# Mutating a nanobody against a Rhizobium helix-turn-helix regulator

The target is a helix-turn-helix transcriptional regulator from an unclassified Rhizobium, and the sequence used may be a single domain of it. The site is a largely helical surface with adjoining loops, mixing charged, polar and hydrophobic side chains. The binder is a 118-residue nanobody.

Target sequence: MSSQISAYSKRSMPDLNDAELSILRLAANGYNSSRIAKETGIEIEGVKSAMQSAQIKLGATNGLQAVSIAIRCGYIGMERR

Starting nanobody: QVQLQESGGGLVQAGGSLRLSCAASGTTLSINLSGWYRQAPGKEREFVATITRSGRTHYADSVKGRFTISRDNAKNTVYLQMNSLKPEDTAVYYCAVLVYSGGARTYWGQGTQVTVSS

Backbone model:
Amino acid sequence: MSSQISAYSKRSMPDLNDAELSILRLAANGYNSSRIAKETGIEIEGVKSAMQSAQIKLGATNGLQAVSIAIRCGYIGMERR
Amino acid sequence: QVQLQESGGGLVQAGGSLRLSCAASGTTLSINLSGWYRQAPGKEREFVATITRSGRTHYADSVKGRFTISRDNAKNTVYLQMNSLKPEDTAVYYCAVLVYSGGARTYWGQGTQVTVSS
Repeated sequence: MSSQISAYSKRSMPDLNDAELSILRLAANGYNSSRIAKETGIEIEGVKSAMQSAQIKLGATNGLQAVSIAIRCGYIGMERR
Repeated sequence: QVQLQESGGGLVQAGGSLRLSCAASGTTLSINLSGWYRQAPGKEREFVATITRSGRTHYADSVKGRFTISRDNAKNTVYLQMNSLKPEDTAVYYCAVLVYSGGARTYWGQGTQVTVSS
């Protein structure tokens, strides 16, 4: 039964591409889109598009929720209690 | 064509140190986001450390305080200094660079094995 919960997470978890993951990780460290663009070399519209794509994939209503979901589901950062 | 070559892995005793190197060609690391990831057997690849264009660094909680990422722009090389190594640090370590040229793409090295014995 424990693997059933893991199977739900795996089955419901869409694939985020490497750029989306990198952008979310920086957002989780407090960077806004302008700073992310500056620090990655991705133009600002590319950052916004990747964040929007990540929000859609994760079912988030905004960037903050996207980061929260990404952490909880294990896309970025390891959950430690 | 972007190529990343890791080196410096090996077998080390717990508490020891290793320095990984990642030499890049076909891209300039100082204008890109680069970093290190690792994958232990049977586990998903996990983030270890990243260094931004301006040199800001971020670390996974599990390695913070023990690992240091740095970049030598003249050698086009990024490093991972790993101190106070633990058996749970055993993994294949991968260098990665995020390159934006008409779109964002991540390039990966082939990986270098780090094994920490107790």

All structures and binding effects described here are computed, not measured. Residues are numbered sequentially along each chain, without an antibody numbering scheme. Each variant makes one nanobody mutation in the incumbent, the best design so far, and is compared with it.

## Leu98Glu

Leu98Glu produces much weaker predicted binding. In CDR3, Leu98 rests against the target's Ala19, whereas the glutamate variant cannot be placed reliably. A charge is probably costly at this nonpolar contact.

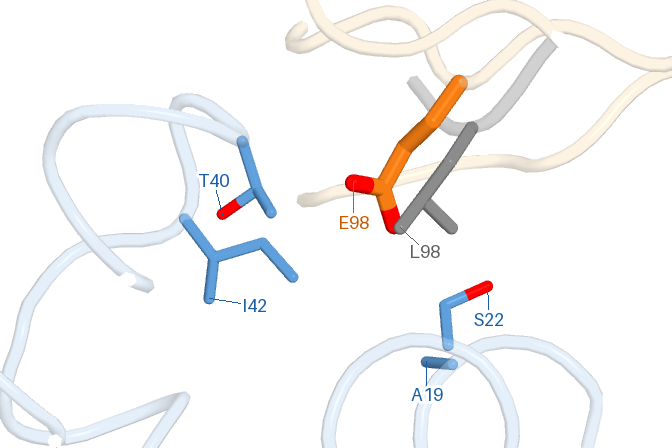
Leu98Glu, overlaid on the incumbent's pose near Ala19, Ser22, Thr40 and Ile42, with the old side chain gray, the new one orange and target residues blue. Throughout, dashed lines are the polar contacts of just the one model drawn; the description keeps to bonds found in a majority of the models.

## His58Glu

For His58Glu, the prediction is a large loss of binding. This CDR2 histidine lies against target residues Asn29 and Tyr31 and hydrogen-bonds to the latter. Glutamate yields no dependable complex, perhaps because it replaces a ring with a negative charge.

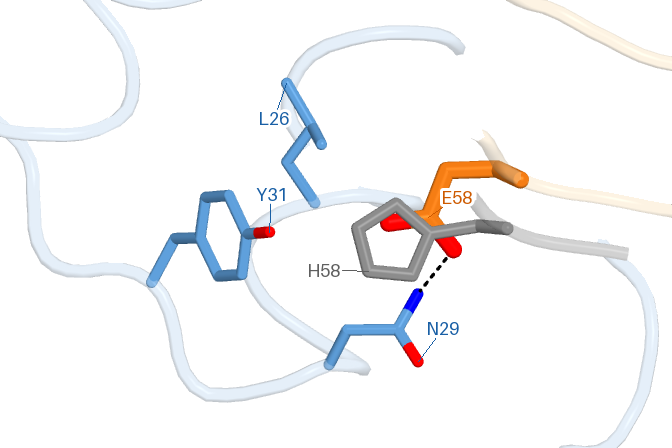
His58Glu beside the target's Leu26, Asn29 and Tyr31.

## Thr106His

Thr106His is predicted to strengthen binding. Threonine at this CDR3 position contacts the target's Asp18; histidine keeps that contact and adds a hydrogen bond to Ser22, plausibly through its longer reach. The binder's Leu98 and Ala104 also meet the target's Ile42, while its Arg56 stops leaning on Tyr31. This variant becomes the incumbent.

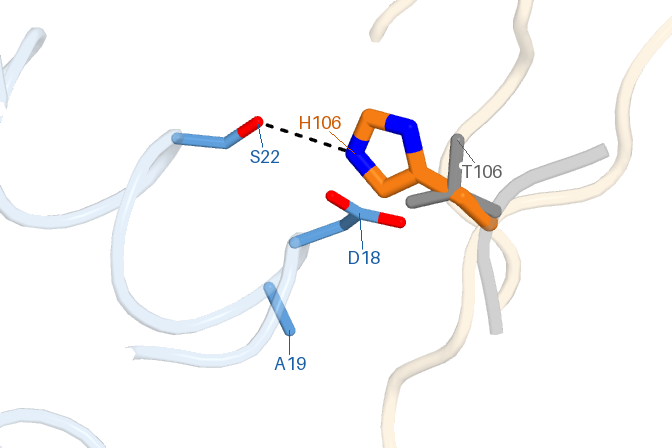
Thr106His with target residues Asp18, Ala19 and Ser22.

## Arg53Pro

Introducing Arg53Pro brings a steep decline in modelled binding. Arg53, in CDR2, lies along the target's Glu39, Thr40 and Gly41, hydrogen-bonds to the Lys38 backbone and pairs backbone to backbone with Glu39. The variant has no well-defined binding mode. Proline lacks an amide hydrogen and constrains the loop, which could disrupt that pairing.

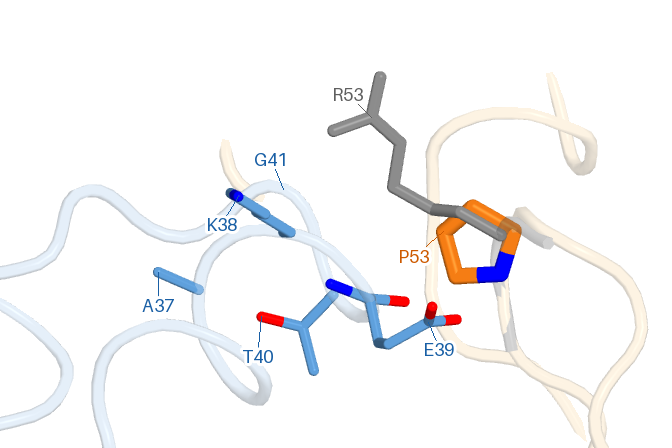
Arg53Pro, overlaid on the incumbent's pose along target residues Ala37 to Gly41.

## Arg56Ile

Arg56Ile gives weaker computed binding. The CDR2 arginine hydrogen-bonds to the target's Tyr31 and lies against Arg35 despite their like charges. Isoleucine only grazes these residues and Glu39. Any relief of repulsion apparently fails to compensate for a short, branched side chain.

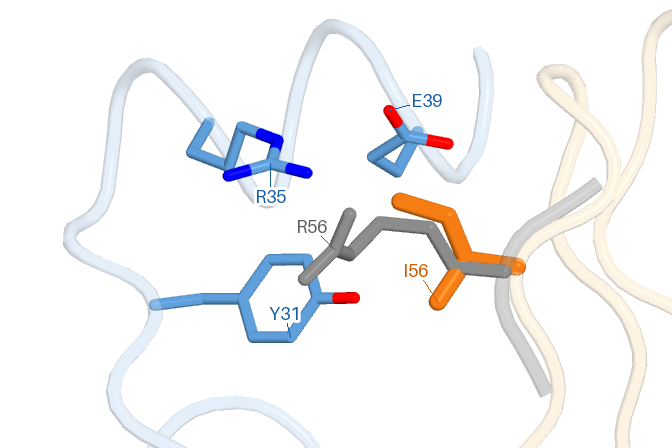
Arg56Ile near the target's Tyr31, Arg35 and Glu39.

## Ser54Asn

With Ser54Asn, predicted binding falls far below the incumbent's. Ser54, in CDR2, hydrogen-bonds to the target's Glu39 through both backbone and side chain. Asparagine still bonds to Glu39 but loses the backbone interaction. The binder's Arg53 trades its hydrogen bond to Lys38 for simple contact, and Ala104 leaves the target's Ile42. The larger side chain seems to unsettle a close-fitting loop.

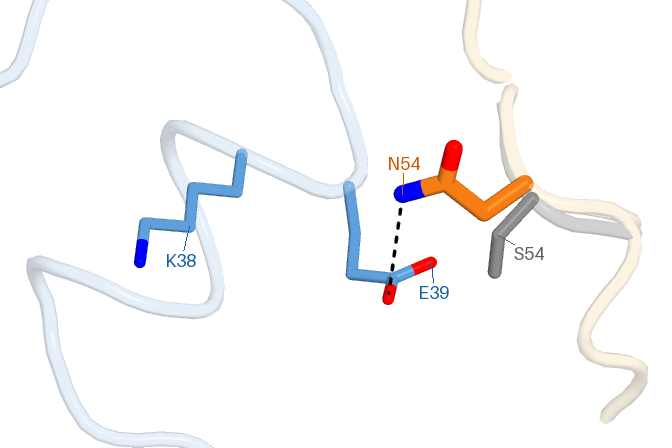
Ser54Asn beside the target's Lys38 and Glu39.

## His58Gln

His58Gln is expected to weaken binding. Glutamine gives up the histidine's contacts with target residues Asn29 and Tyr31, instead touching Arg25 and hydrogen-bonding to its backbone. Elsewhere, the binder's Tyr37 gains a hydrogen bond to Ser22 and its Arg53 loses contact with Gly41. The new bonds appear not to replace the ring's fit against Tyr31.

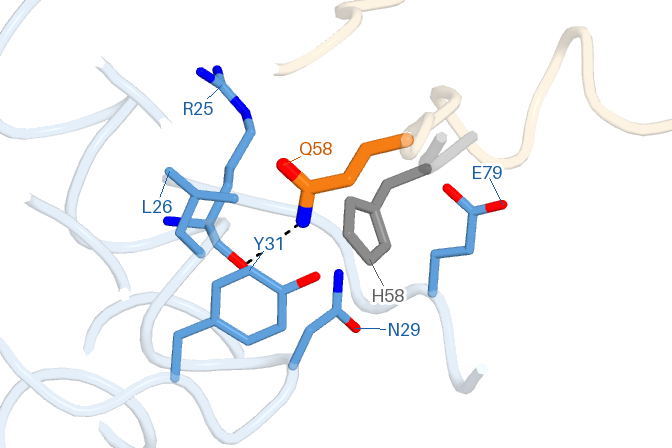
His58Gln among target residues Arg25, Leu26, Asn29, Tyr31 and Glu79.

## Tyr100Asn

Introducing Tyr100Asn improves predicted binding. The CDR3 tyrosine lies across the target's Ile42, Glu43 and Gly46; asparagine keeps the Ile42 contact and hydrogen-bonds to the Glu43 backbone. Binder residues Leu98 and His106 now reach Thr40 and Ala19, respectively, and Tyr37 hydrogen-bonds to Ser22. The compact amide may let the loop settle more closely. This variant becomes the incumbent and retains His106.

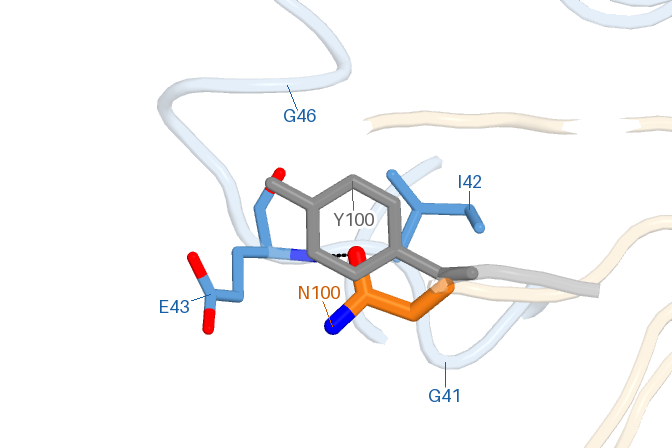
Tyr100Asn with the target's Gly41, Ile42, Glu43 and Gly46.

## Arg56Met

Arg56Met leaves modelled binding essentially unaltered, and the incumbent stays. Methionine loses the hydrogen bond to the target's Tyr31, removes the repulsion with Arg35 and only brushes both. These effects may cancel. Isoleucine fared worse in an earlier background with similarly faint contacts, so the contacts do not explain the difference; methionine's flexibility might.

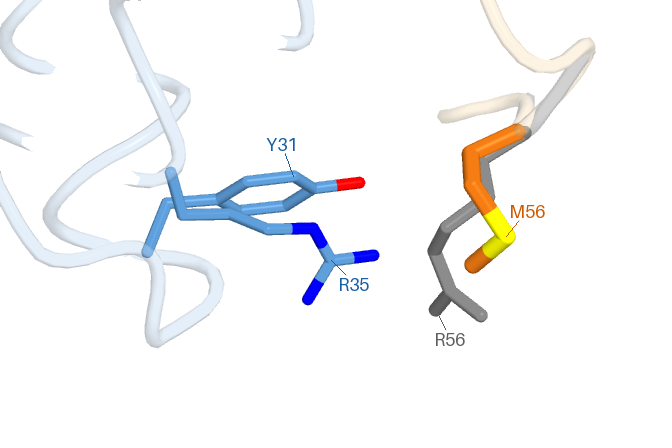
Arg56Met near the target's Tyr31 and Arg35.

## His58Tyr

For His58Tyr, the computed result is weaker binding. Tyrosine preserves the contacts with the target's Asn29 and Tyr31, including the Tyr31 hydrogen bond, and adds Leu26, while the binder's Asn100 gains contact with Glu43. However, the hydrogen bond that histidine makes to the target's Glu79 in this incumbent disappears. Histidine's combination of a small ring and polar nitrogens seems hard to reproduce.

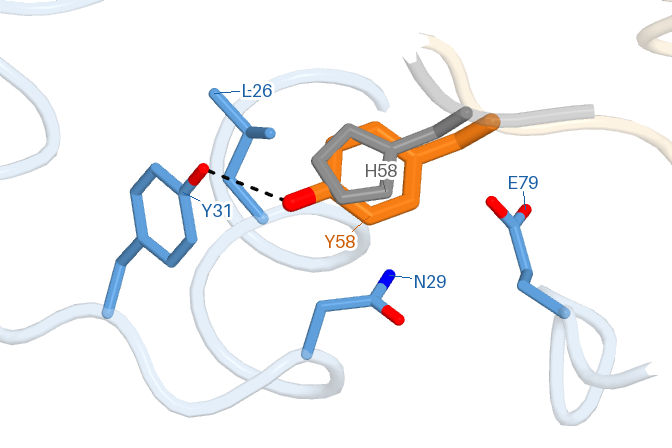
His58Tyr among target residues Leu26, Asn29, Tyr31 and Glu79.

## Arg53Tyr

Arg53Tyr is predicted to weaken binding sharply. The arginine follows the target from Lys38 to Gly41, but tyrosine gives no credible complex. Since tyrosine retains the amide hydrogen that proline lacks, arginine's slender shape or hydrogen-bonding tip probably matters too.

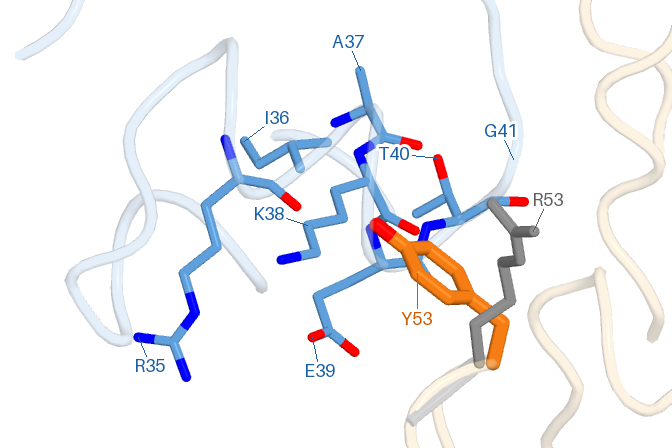
Arg53Tyr, overlaid on the incumbent's pose along target residues Arg35 to Gly41.

## Thr52Phe

Introducing Thr52Phe causes a large decline in expected binding. This CDR2 threonine sits against the target's Glu39 and hydrogen-bonds to it. Phenylalanine, whose variant has no reliable placement, lacks the hydroxyl and probably crowds the site.

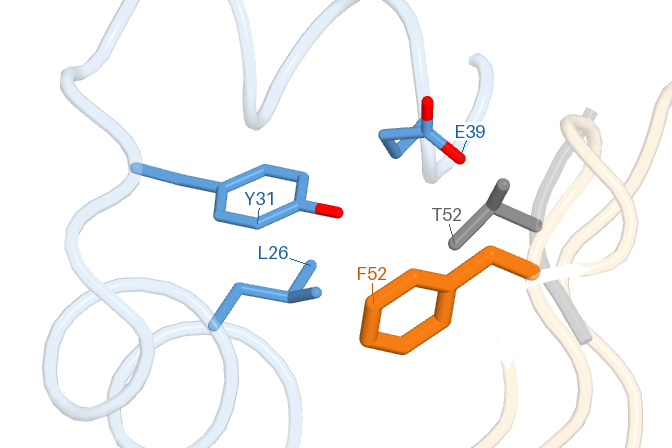
Thr52Phe near the target's Leu26, Tyr31 and Glu39.

## Asn32Gly

Asn32Gly produces about the same predicted binding, so it is not adopted. The CDR1 asparagine only skims the target's Thr40, and glycine is similarly remote from Glu39 and Thr40. The binder's His106 loses its Ala19 contact without evident cost. Position 32 appears peripheral.

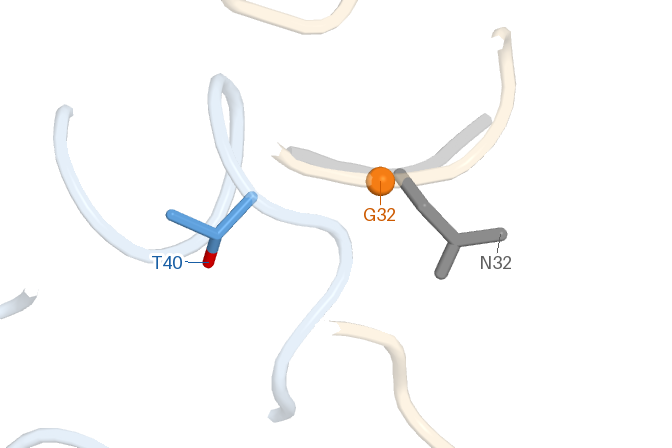
Asn32Gly near the target's Thr40.

## His106Leu

With His106Leu, modelled binding is greatly weakened. In the incumbent, histidine contacts the target's Asp18 and Ala19 and hydrogen-bonds to Ser22 and the Asp18 backbone. Leucine merely rests against Asp18. The binder's framework also loses Tyr37's hydrogen bond to Ser22 and Arg45's salt bridge to Asp18, suggesting that histidine supports a wider polar network.

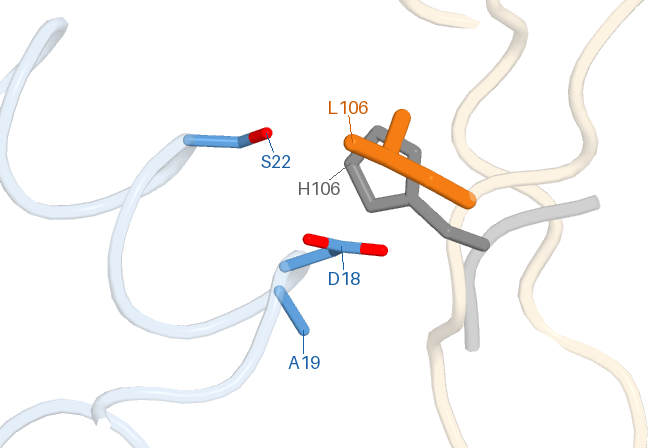
His106Leu with target residues Asp18, Ala19 and Ser22.

## His106Ser

His106Ser is expected to reduce binding severely, leaving no trustworthy model of the complex. Serine is polar but probably too short to span the target's Asp18 and Ser22 as histidine does. The original threonine did allow a complex, so the size of this loss is not fully explained.

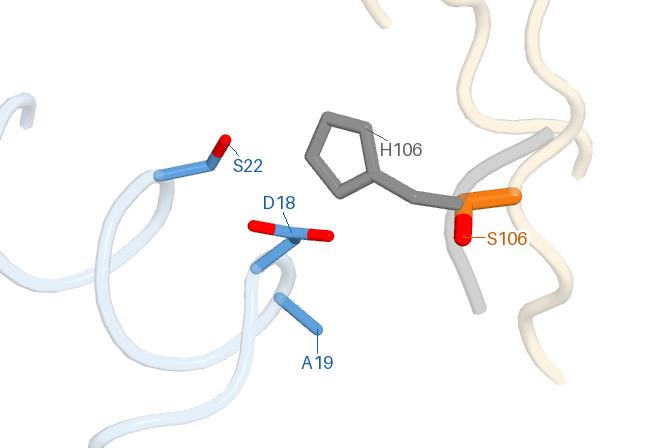
His106Ser, overlaid on the incumbent's pose beside the target's Asp18, Ala19 and Ser22.

## Leu33Gln

Introducing Leu33Gln brings a large drop in predicted binding. Leu33, in CDR1, nestles against the target's Leu26 and Thr40, whereas the variant's position on the target is uncertain. A polar amide likely suits this hydrophobic contact poorly.

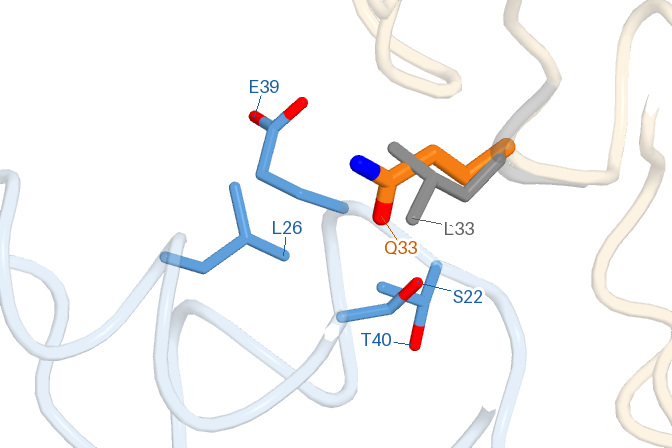
Leu33Gln, overlaid on the incumbent's pose near the target's Ser22, Leu26, Glu39 and Thr40.

## Tyr59Arg

Tyr59Arg yields weaker computed binding. Both residues at this CDR2 position hydrogen-bond to the target's Glu79 through their backbone, and arginine gains no salt bridge. The unchanged contacts leave the decline unexplained.

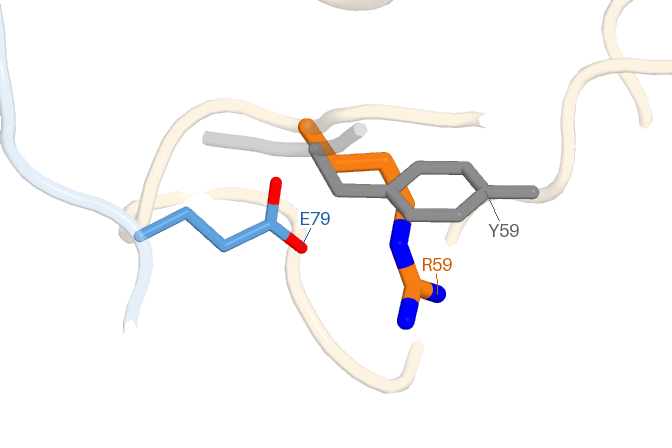
Tyr59Arg beside the target's Glu79.

## Leu98Phe

For Leu98Phe, the prediction is far weaker binding, with no convincing docked arrangement. Leucine by now fits among the target's Ala19, Thr40 and Ile42. Together with the glutamate result, this suggests that the position needs both hydrophobicity and moderate size.

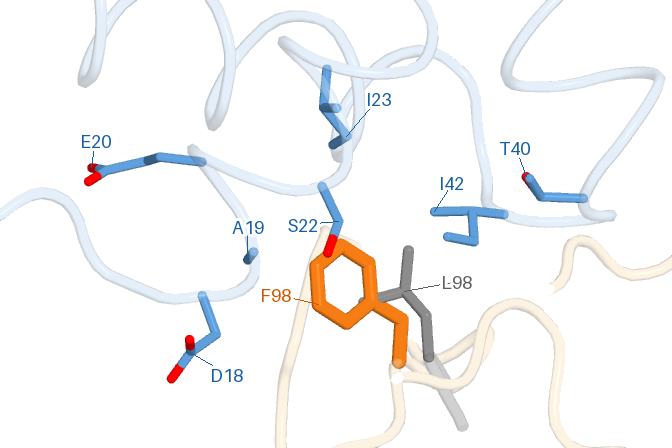
Leu98Phe, overlaid on the incumbent's pose among target residues including Ala19, Ile23, Thr40 and Ile42.

## The final design

The best design carries Thr106His and Tyr100Asn. It is predicted to bind better than the starting nanobody, and its interface is modelled with confidence.

Final nanobody: QVQLQESGGGLVQAGGSLRLSCAASGTTLSINLSGWYRQAPGKEREFVATITRSGRTHYADSVKGRFTISRDNAKNTVYLQMNSLKPEDTAVYYCAVLVNSGGARHYWGQGTQVTVSS

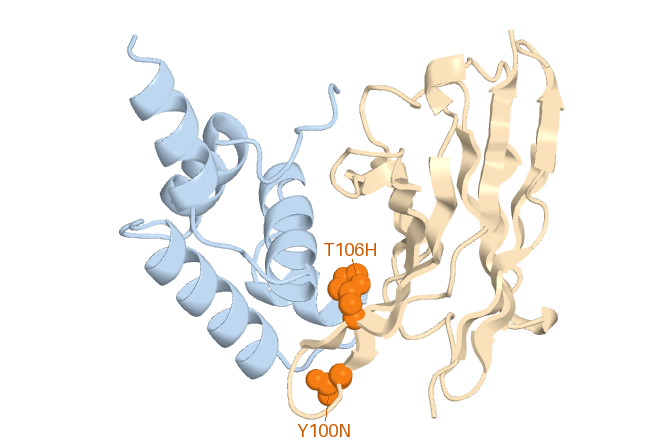
The final complex, with the target pale blue, the binder pale orange and side chains that differ from the start as orange spheres.

## What the target wants from a binder

The predictions favor a close-fitting CDR2, with small hydroxyl side chains at 52 and 54 to engage the target's Glu39 and arginine at 53 to follow the adjacent backbone. Histidine is preferred at 58, against the target's Asn29, Tyr31 and Glu79, and tyrosine is preferred to arginine at 59. Leucines at 33 and 98 suit the nonpolar surface formed by the target's Ala19, Leu26, Thr40 and Ile42.

In CDR3, the models favor histidine at 106, bridging the target's Asp18 and Ser22, and a compact amide at 100 for the Glu43 backbone. Framework residues add modelled contacts that no mutation tests, including salt bridges from Arg45, Asp61 and Lys64 to the target's Asp18, Arg80 and Glu79, respectively.

Position 32 tolerates glycine, and 56 tolerates methionine but not isoleucine. The predictions argue against extra bulk at 52, 54 or 98, proline or tyrosine at 53, polar replacements for either leucine, and exchanging either histidine for a side chain that cannot match both its shape and its hydrogen bonding.